Interviewer: A leucine sits in a loop of our target, a carboxyltransferase domain-containing protein from Pseudomonadaceae, and a nanobody is modelled against it.

The target sequence is: RNHHNSVARDSAFEWFSDKKESKKRCTCAWEWLEKHHLRPHSRQLPISNYNELLMFFDHAALGRHEQKAMIQEIKKRWNRQQFDERNADKKQINVMLSKAVIAKLDELAKQHGLKRAQVIETLVRMEAETSAHLAST

The starting nanobody, numbered sequentially rather than by an antibody scheme, is: EVQLVESGGGVVQPGGSLRLSCVASRITFSSMVMAWYRQTPGNQRDWLATISSRGGTLYADSVKGRFTVSRDNAKNTVYLQMNSLRPEDTALYYCRDNFDDYWGQGTLVTVSS

A model of the two together, with the target as the first chain:
Amino acid sequence: RNHHNSVARDSAFEWFSDKKESKKRCTCAWEWLEKHHLRPHSRQLPISNYNELLMFFDHAALGRHEQKAMIQEIKKRWNRQQFDERNADKKQINVMLSKAVIAKLDELAKQHGLKRAQVIETLVRMEAETSAHLAST
Amino acid sequence: EVQLVESGGGVVQPGGSLRLSCVASRITFSSMVMAWYRQTPGNQRDWLATISSRGGTLYADSVKGRFTVSRDNAKNTVYLQMNSLRPEDTALYYCRDNFDDYWGQGTLVTVSS
Repeated sequence: RNHHNSVARDSAFEWFSDKKESKKRCTCAWEWLEKHHLRPHSRQLPISNYNELLMFFDHAALGRHEQKAMIQEIKKRWNRQQFDERNADKKQINVMLSKAVIAKLDELAKQHGLKRAQVIETLVRMEAETSAHLAST
Repeated sequence: EVQLVESGGGVVQPGGSLRLSCVASRITFSSMVMAWYRQTPGNQRDWLATISSRGGTLYADSVKGRFTVSRDNAKNTVYLQMNSLRPEDTALYYCRDNFDDYWGQGTLVTVSS
């Protein structure tokens, strides 16, 4: 069931052709399809590369909006995996700080092109190394 | 062989509700991924919702929150519960076996005062 406007020419699939991440992104797609039971029962071999992904969606012949909806869900899975990987060595803490201190934190973040957490980590590492500011016991 | 038969269409006033059914003729229903589409004259079929073999669901933005797809594998049936119906929901509604490309004949839904 090939149309003149094949799946291979749809810009929605360009994300899967990324030069560095293509195989991982296609693996993410397969994992999502497996987890959600959205593959034909007869297909048991994983999608592991871009050509296999294109063949899968071409044979499925899904409506354009259905296909876009699946691709968006796969991208959400990918983004969560990337977030978890970047944050594997981190924990969240909850603290109350004065509004004045938070404002200065935001000023420092903006001045240096950093996020709040990056500013905090940098300053803590610097003080841990130098002991320049906090009164020690 | 797979036959899909939709039912439950009819005339309903705006704000009303309808429940569509699609009965499949084969014992492999529990492994099938089913979808609902609709079509107005002169237009391509528009996807509405998909339900996986184990009941996971996916919805088009235009119907999310108003339509609910469900399935009863014991009865070989998929349902589309349509709430808060509007005149623009008037269409011929089809169910589809997504990966084997079987379609029903459709059931007509008319939303008018």

How does the binder meet that leucine?

Designer: Every structure and outcome here is computed rather than measured. The leucine is target L38, and binder V33, S52 and F99 gather around it. Nearby, target E66 accepts hydrogen bonds from binder Y37, T50 and N98, while binder W47 and L58 lie along the helix that carries it.

Interviewer: What happens with T50->Y/S53->P/R54->S in the binder's CDR2?

Designer: Predicted affinity is far lower, and the variant has no reliable pose. The original threonine hydrogen-bonds to target E66, and the arginine rests on target H37. Tyrosine may be too bulky or proline may distort the loop, but their effects can't be separated.

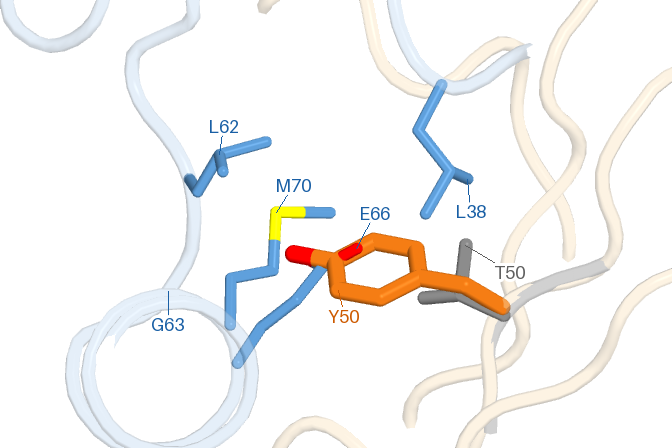
T50->Y is laid onto the earlier pose near target L38, E66 and M70, with the old side chain gray, the new one orange and target residues blue. In every panel, a dashed line is a polar contact in that particular model; a bond that most other predictions lack is treated as absent in the text.

Interviewer: And S31->H/V33->L/L58->R, across CDR1 and CDR2?

Designer: This scores far below the starting design, with no dependable placement. Binder S31 only grazes target H41, whereas V33 touches target L38 and L58 covers target A69, M70 and E73. Crowding the leucine or putting a charge against the methionine could be responsible.

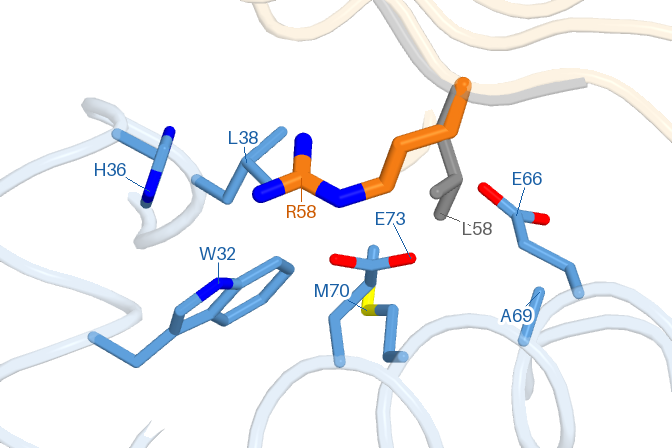
L58->R is overlaid on the earlier pose beside target A69, M70 and E73.

Interviewer: What about R54->P alone, in CDR2?

Designer: Computed binding goes up, making this the running best. Proline lies against target H37 as arginine did, and binder L58 loses its contact with target E73. The contacts don't explain the gain, though a compact, uncharged residue may be easier to settle beside the histidine.

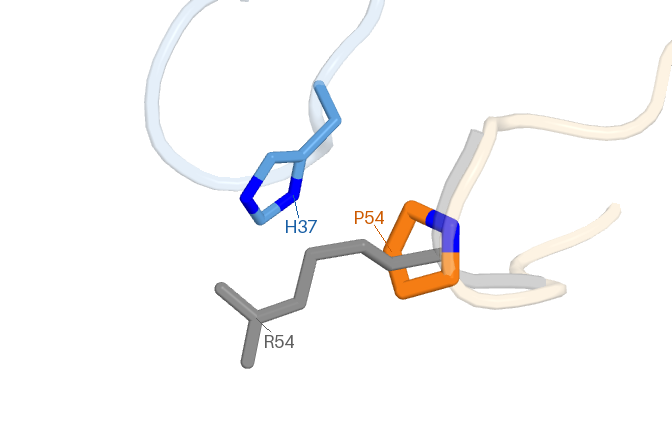
R54->P is shown beside target H37.

Interviewer: From there, how does S53->T/P54->V/G56->Y fare in the same loop?

Designer: Predicted affinity is much higher, and all three edits carry forward. Glycine had no steady partner, but the tyrosine lies against target W32, H36 and L38. Binder T53 still only brushes target H37, V54 keeps proline's contact with it, and L58 leaves target A69. The new aromatic packing is a plausible source of the gain, although this variant doesn't isolate it.

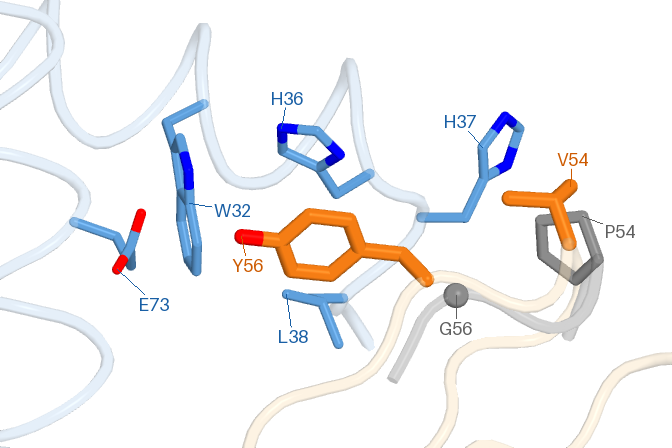
G56->Y and P54->V appear with target W32, H36, H37 and L38.

Interviewer: What does N98->L/F99->H/D101->N do in CDR3?

Designer: It is predicted to weaken binding greatly. Binder L98 touches target L62 but gives up the hydrogen bond to target E66. Phenylalanine reached target L38, R39, P40, F56 and A60, while the more polar histidine merely skims R39, P40 and H41. Binder position 101 has no steady contact either way. Elsewhere, binder S31 loses its packing on target H41, and binder Y37 its bond to the target's G63 backbone.

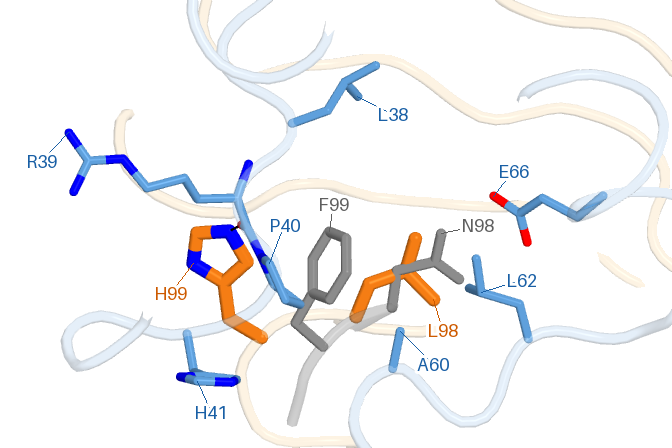
F99->H and N98->L are shown among target L38, P40, L62 and E66.

Interviewer: And S31->K/R96->K/F99->W, in CDR1 and CDR3?

Designer: That outperforms the running best in silico and replaces it. Tryptophan keeps target L38, P40, F56 and A60, leaves R39, and adds L33, L62 and M70. It also hydrogen-bonds to the target's L38 backbone, which fits its having a ring NH that phenylalanine lacks. Binder K31 touches target H41 as serine did, while K96 loses arginine's bond to the target's A61 backbone. I infer that a better-filled hydrophobic pocket outweighs that loss, but the credit belongs to the set.

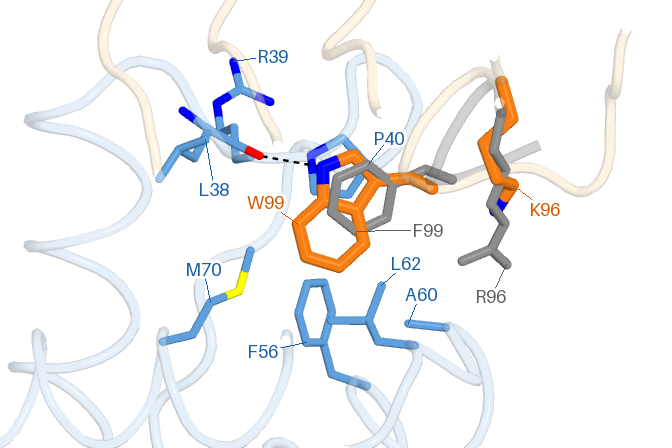
F99->W and R96->K appear with target L38, P40, F56, A60, L62 and M70.

Interviewer: How about T53->I in CDR2?

Designer: Computed binding is about unchanged, so threonine stays. In the running best, its backbone hydrogen-bonds to the backbone of target H37. Isoleucine leans against that histidine instead, apparently an even trade.

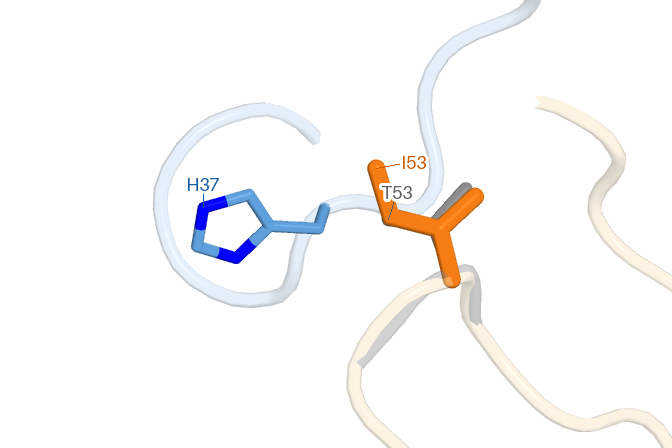
T53->I is shown next to target H37.

Interviewer: What comes of T50->H, at the start of CDR2?

Designer: It scores below the running best. Histidine keeps the bond to target E66 and adds contact with target L38 and M70, while binder L58 regains target A69. However, binder Y56 comes away from target W32 and L38. The larger side chain seems to win its contacts at the expense of more valuable ones nearby.

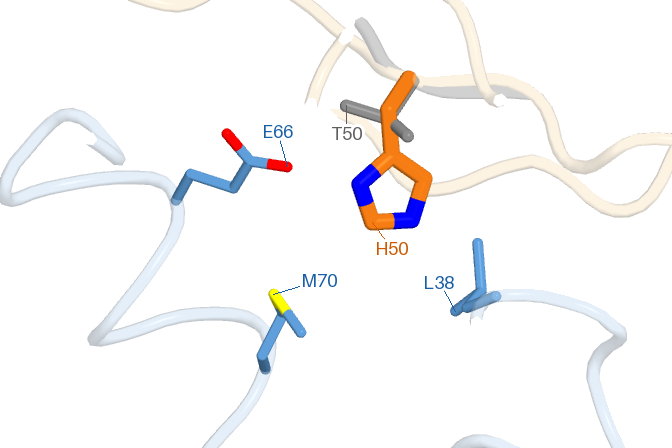
T50->H is drawn with target L38, E66 and M70.

Interviewer: And K31->S/Y56->R/W99->R, with an edit in each CDR?

Designer: Computed binding goes down sharply, and no trustworthy pose emerges. Serine restores the starting residue near target H41. The arginines put charge where aromatic rings covered target W32, L38 and the pocket, which probably suits those largely nonpolar surfaces poorly.

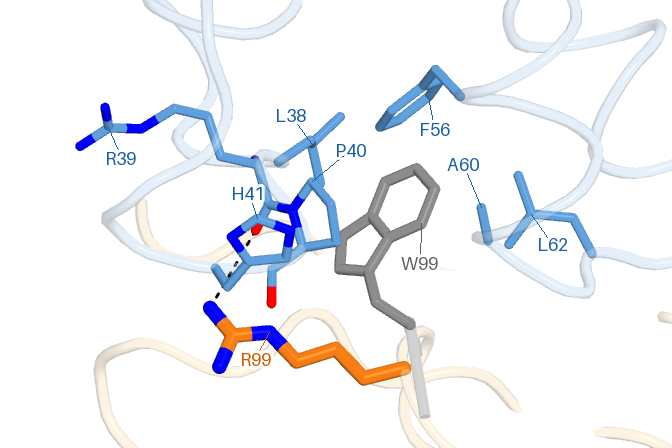
W99->R appears among target L38, P40, F56, A60 and L62.

Interviewer: What about Y56->G/N98->D/W99->L, in CDR2 and CDR3?

Designer: The variant underperforms by a wide margin in silico, and its placement is uncertain. Glycine removes the ring that lay on target W32 and H36, leucine offers the pocket less bulk, and aspartate brings a negative charge to a position facing target E66. Any of these could hurt.

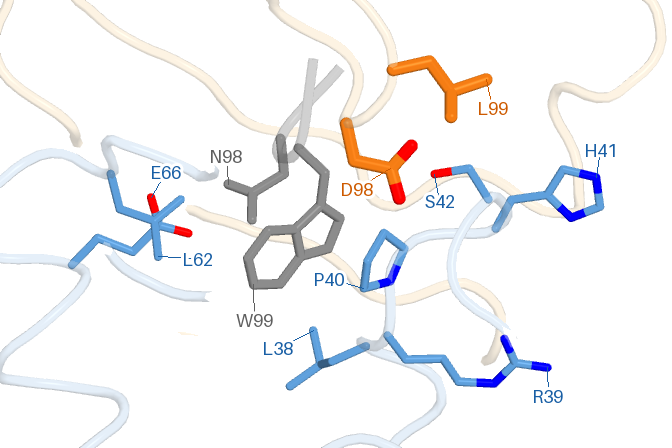
W99->L and N98->D are laid onto the earlier pose near target L38, P40, L62 and E66.

Interviewer: How does K31->H/T53->I/W99->L compare?

Designer: Its predicted affinity is far lower. Leucine touches only target R39 and P40, giving up tryptophan's pocket contacts and backbone bond. Binder H31 loses target H41, I53 trades its backbone bond with target H37 for packing, and binder S52 slips off that histidine. Since T53->I alone is about neutral, suspicion falls on the other edits, particularly the one that vacates the pocket.

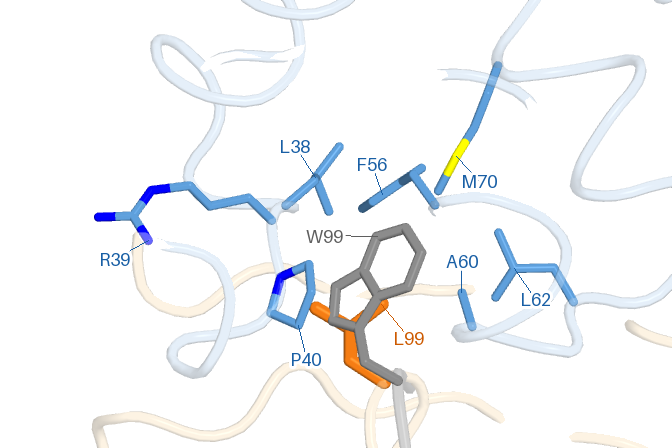
W99->L is shown with target L38, R39, P40, F56 and M70.

Interviewer: What does Y56->I do by itself?

Designer: It scores far below the running best. Tyrosine spans target W32, H36 and L38, but isoleucine holds only H36. This isolates the tyrosine's value and suggests that being hydrophobic isn't enough here, since a short, branched side chain lacks the ring's reach.

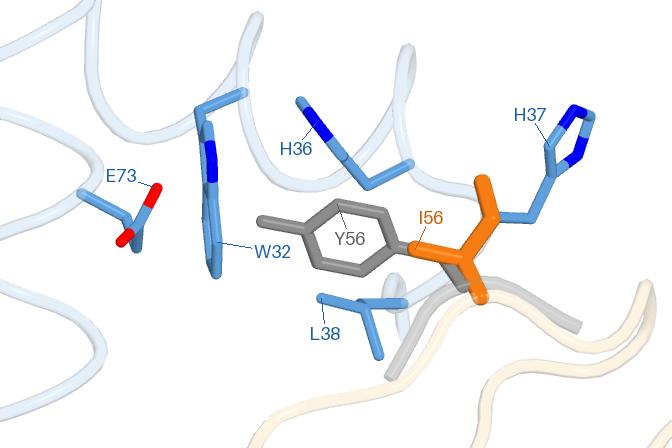
Y56->I is drawn beside target W32, H36 and L38.

Interviewer: And S52->H, also in CDR2?

Designer: That edit is predicted to weaken binding severely, leaving no convincing pose. Serine hydrogen-bonds to the backbone of target H36 and nestles against target H37 and L38. So close to the target's main chain, there is probably no room for a ring.

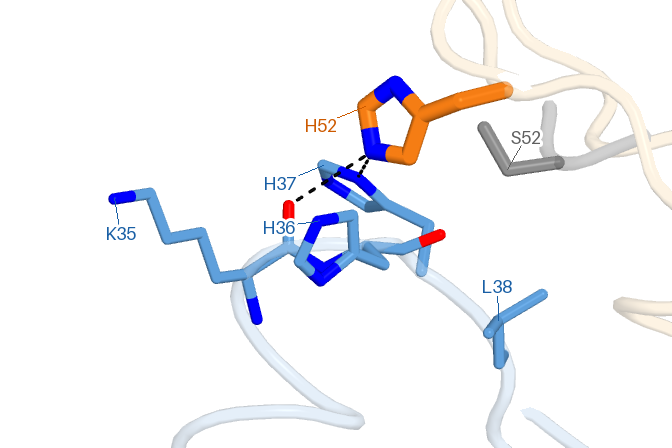
S52->H appears alongside target K35, H36, H37 and L38.

Interviewer: What happens with Y56->M?

Designer: Computed binding goes down, though less than with isoleucine. Methionine retains target H36 and L38 but misses W32. Its longer, flexible chain seems to replace part of tyrosine's coverage without supplying the broad aromatic face.

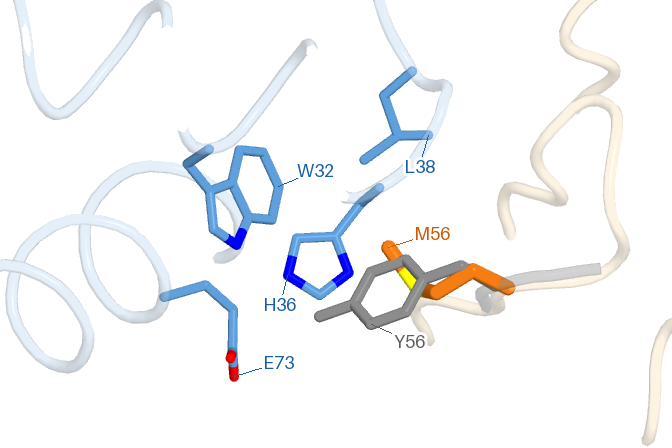
Y56->M is shown against target W32, H36 and L38.

Interviewer: How about T50->M/V54->I/L58->Y, all in CDR2?

Designer: Predicted affinity is much lower, and the binder can't be placed with confidence. Methionine lacks the hydroxyl that threonine offers target E66. The other edits enlarge residues already in contact, binder V54 with target H37 and binder L58 with target W32 and M70. A lost bond and crowding are both plausible causes.

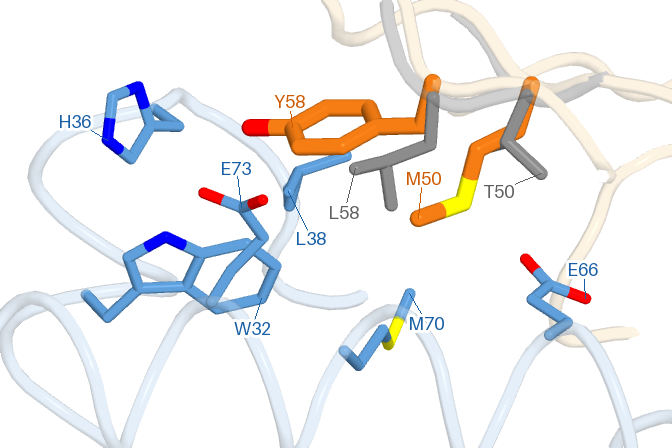
L58->Y and T50->M are overlaid on the earlier pose with target W32, E66 and M70.

Interviewer: And V33->Y/S52->Y/W99->Y, a tyrosine in each CDR?

Designer: It underperforms heavily in silico, again without a reliable pose. The original residues all touch target L38. Rings at binder positions 33 and 52 may overcrowd it, in keeping with S52->H, while tyrosine at 99 may not reproduce tryptophan's fit.

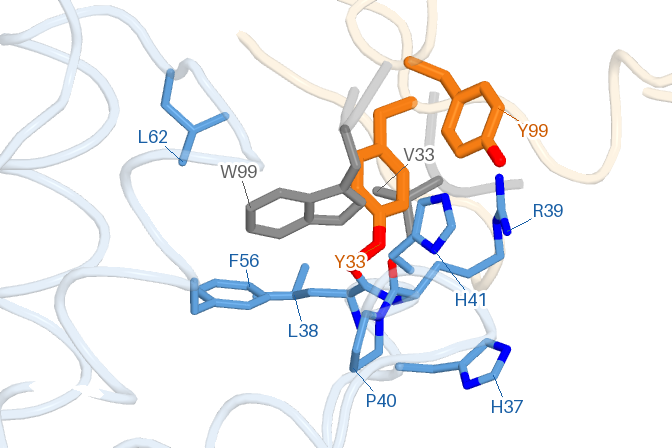
W99->Y and V33->Y are drawn with target H37, L38, P40 and F56.

Interviewer: Which design comes out best overall?

Designer: The one carrying S31->K/S53->T/R54->V/G56->Y/R96->K/F99->W relative to the start. Its predicted affinity is far higher than the starting design's, and its interface is modelled with confidence.

Its sequence is: EVQLVESGGGVVQPGGSLRLSCVASRITFSKMVMAWYRQTPGNQRDWLATISTVGYTLYADSVKGRFTVSRDNAKNTVYLQMNSLRPEDTALYYCKDNWDDYWGQGTLVTVSS

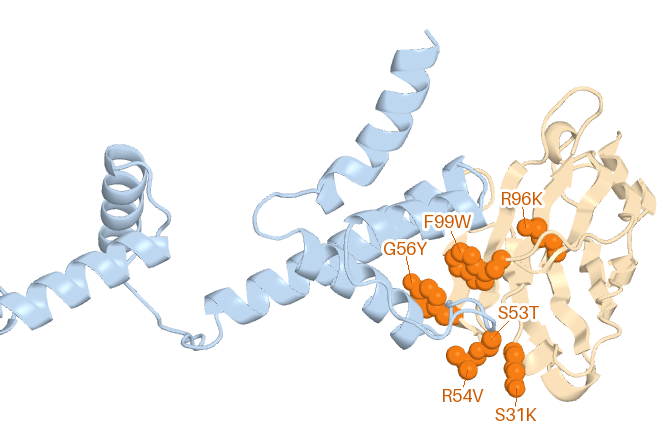
The whole final complex shows the target in pale blue and the binder in pale orange, with side chains that differ from the start as orange spheres.

Interviewer: So what does this target want from a binder?

Designer: The predictions favor large aromatics flanking target L38. Binder W99 fills the hydrophobic pocket and bonds to the target backbone, while binder Y56 spreads across target W32 and H36. Single edits support the tyrosine directly, whereas the case for tryptophan rests on combined edits.

Between those rings, they favor small binder residues: S52 against the target loop, T50 bonding to target E66, and probably V33. Binder Y37 and N98 give that glutamate further neutral hydrogen-bond donors, W47 and L58 cover its helix, and K31 rests on target H41. Beside target H37 there is some latitude, with threonine or isoleucine tolerated at binder position 53, and proline or valine at 54.

They argue against shrinking or charging the aromatic anchors, removing the partners of target E66, and adding bulk where a small residue already fits.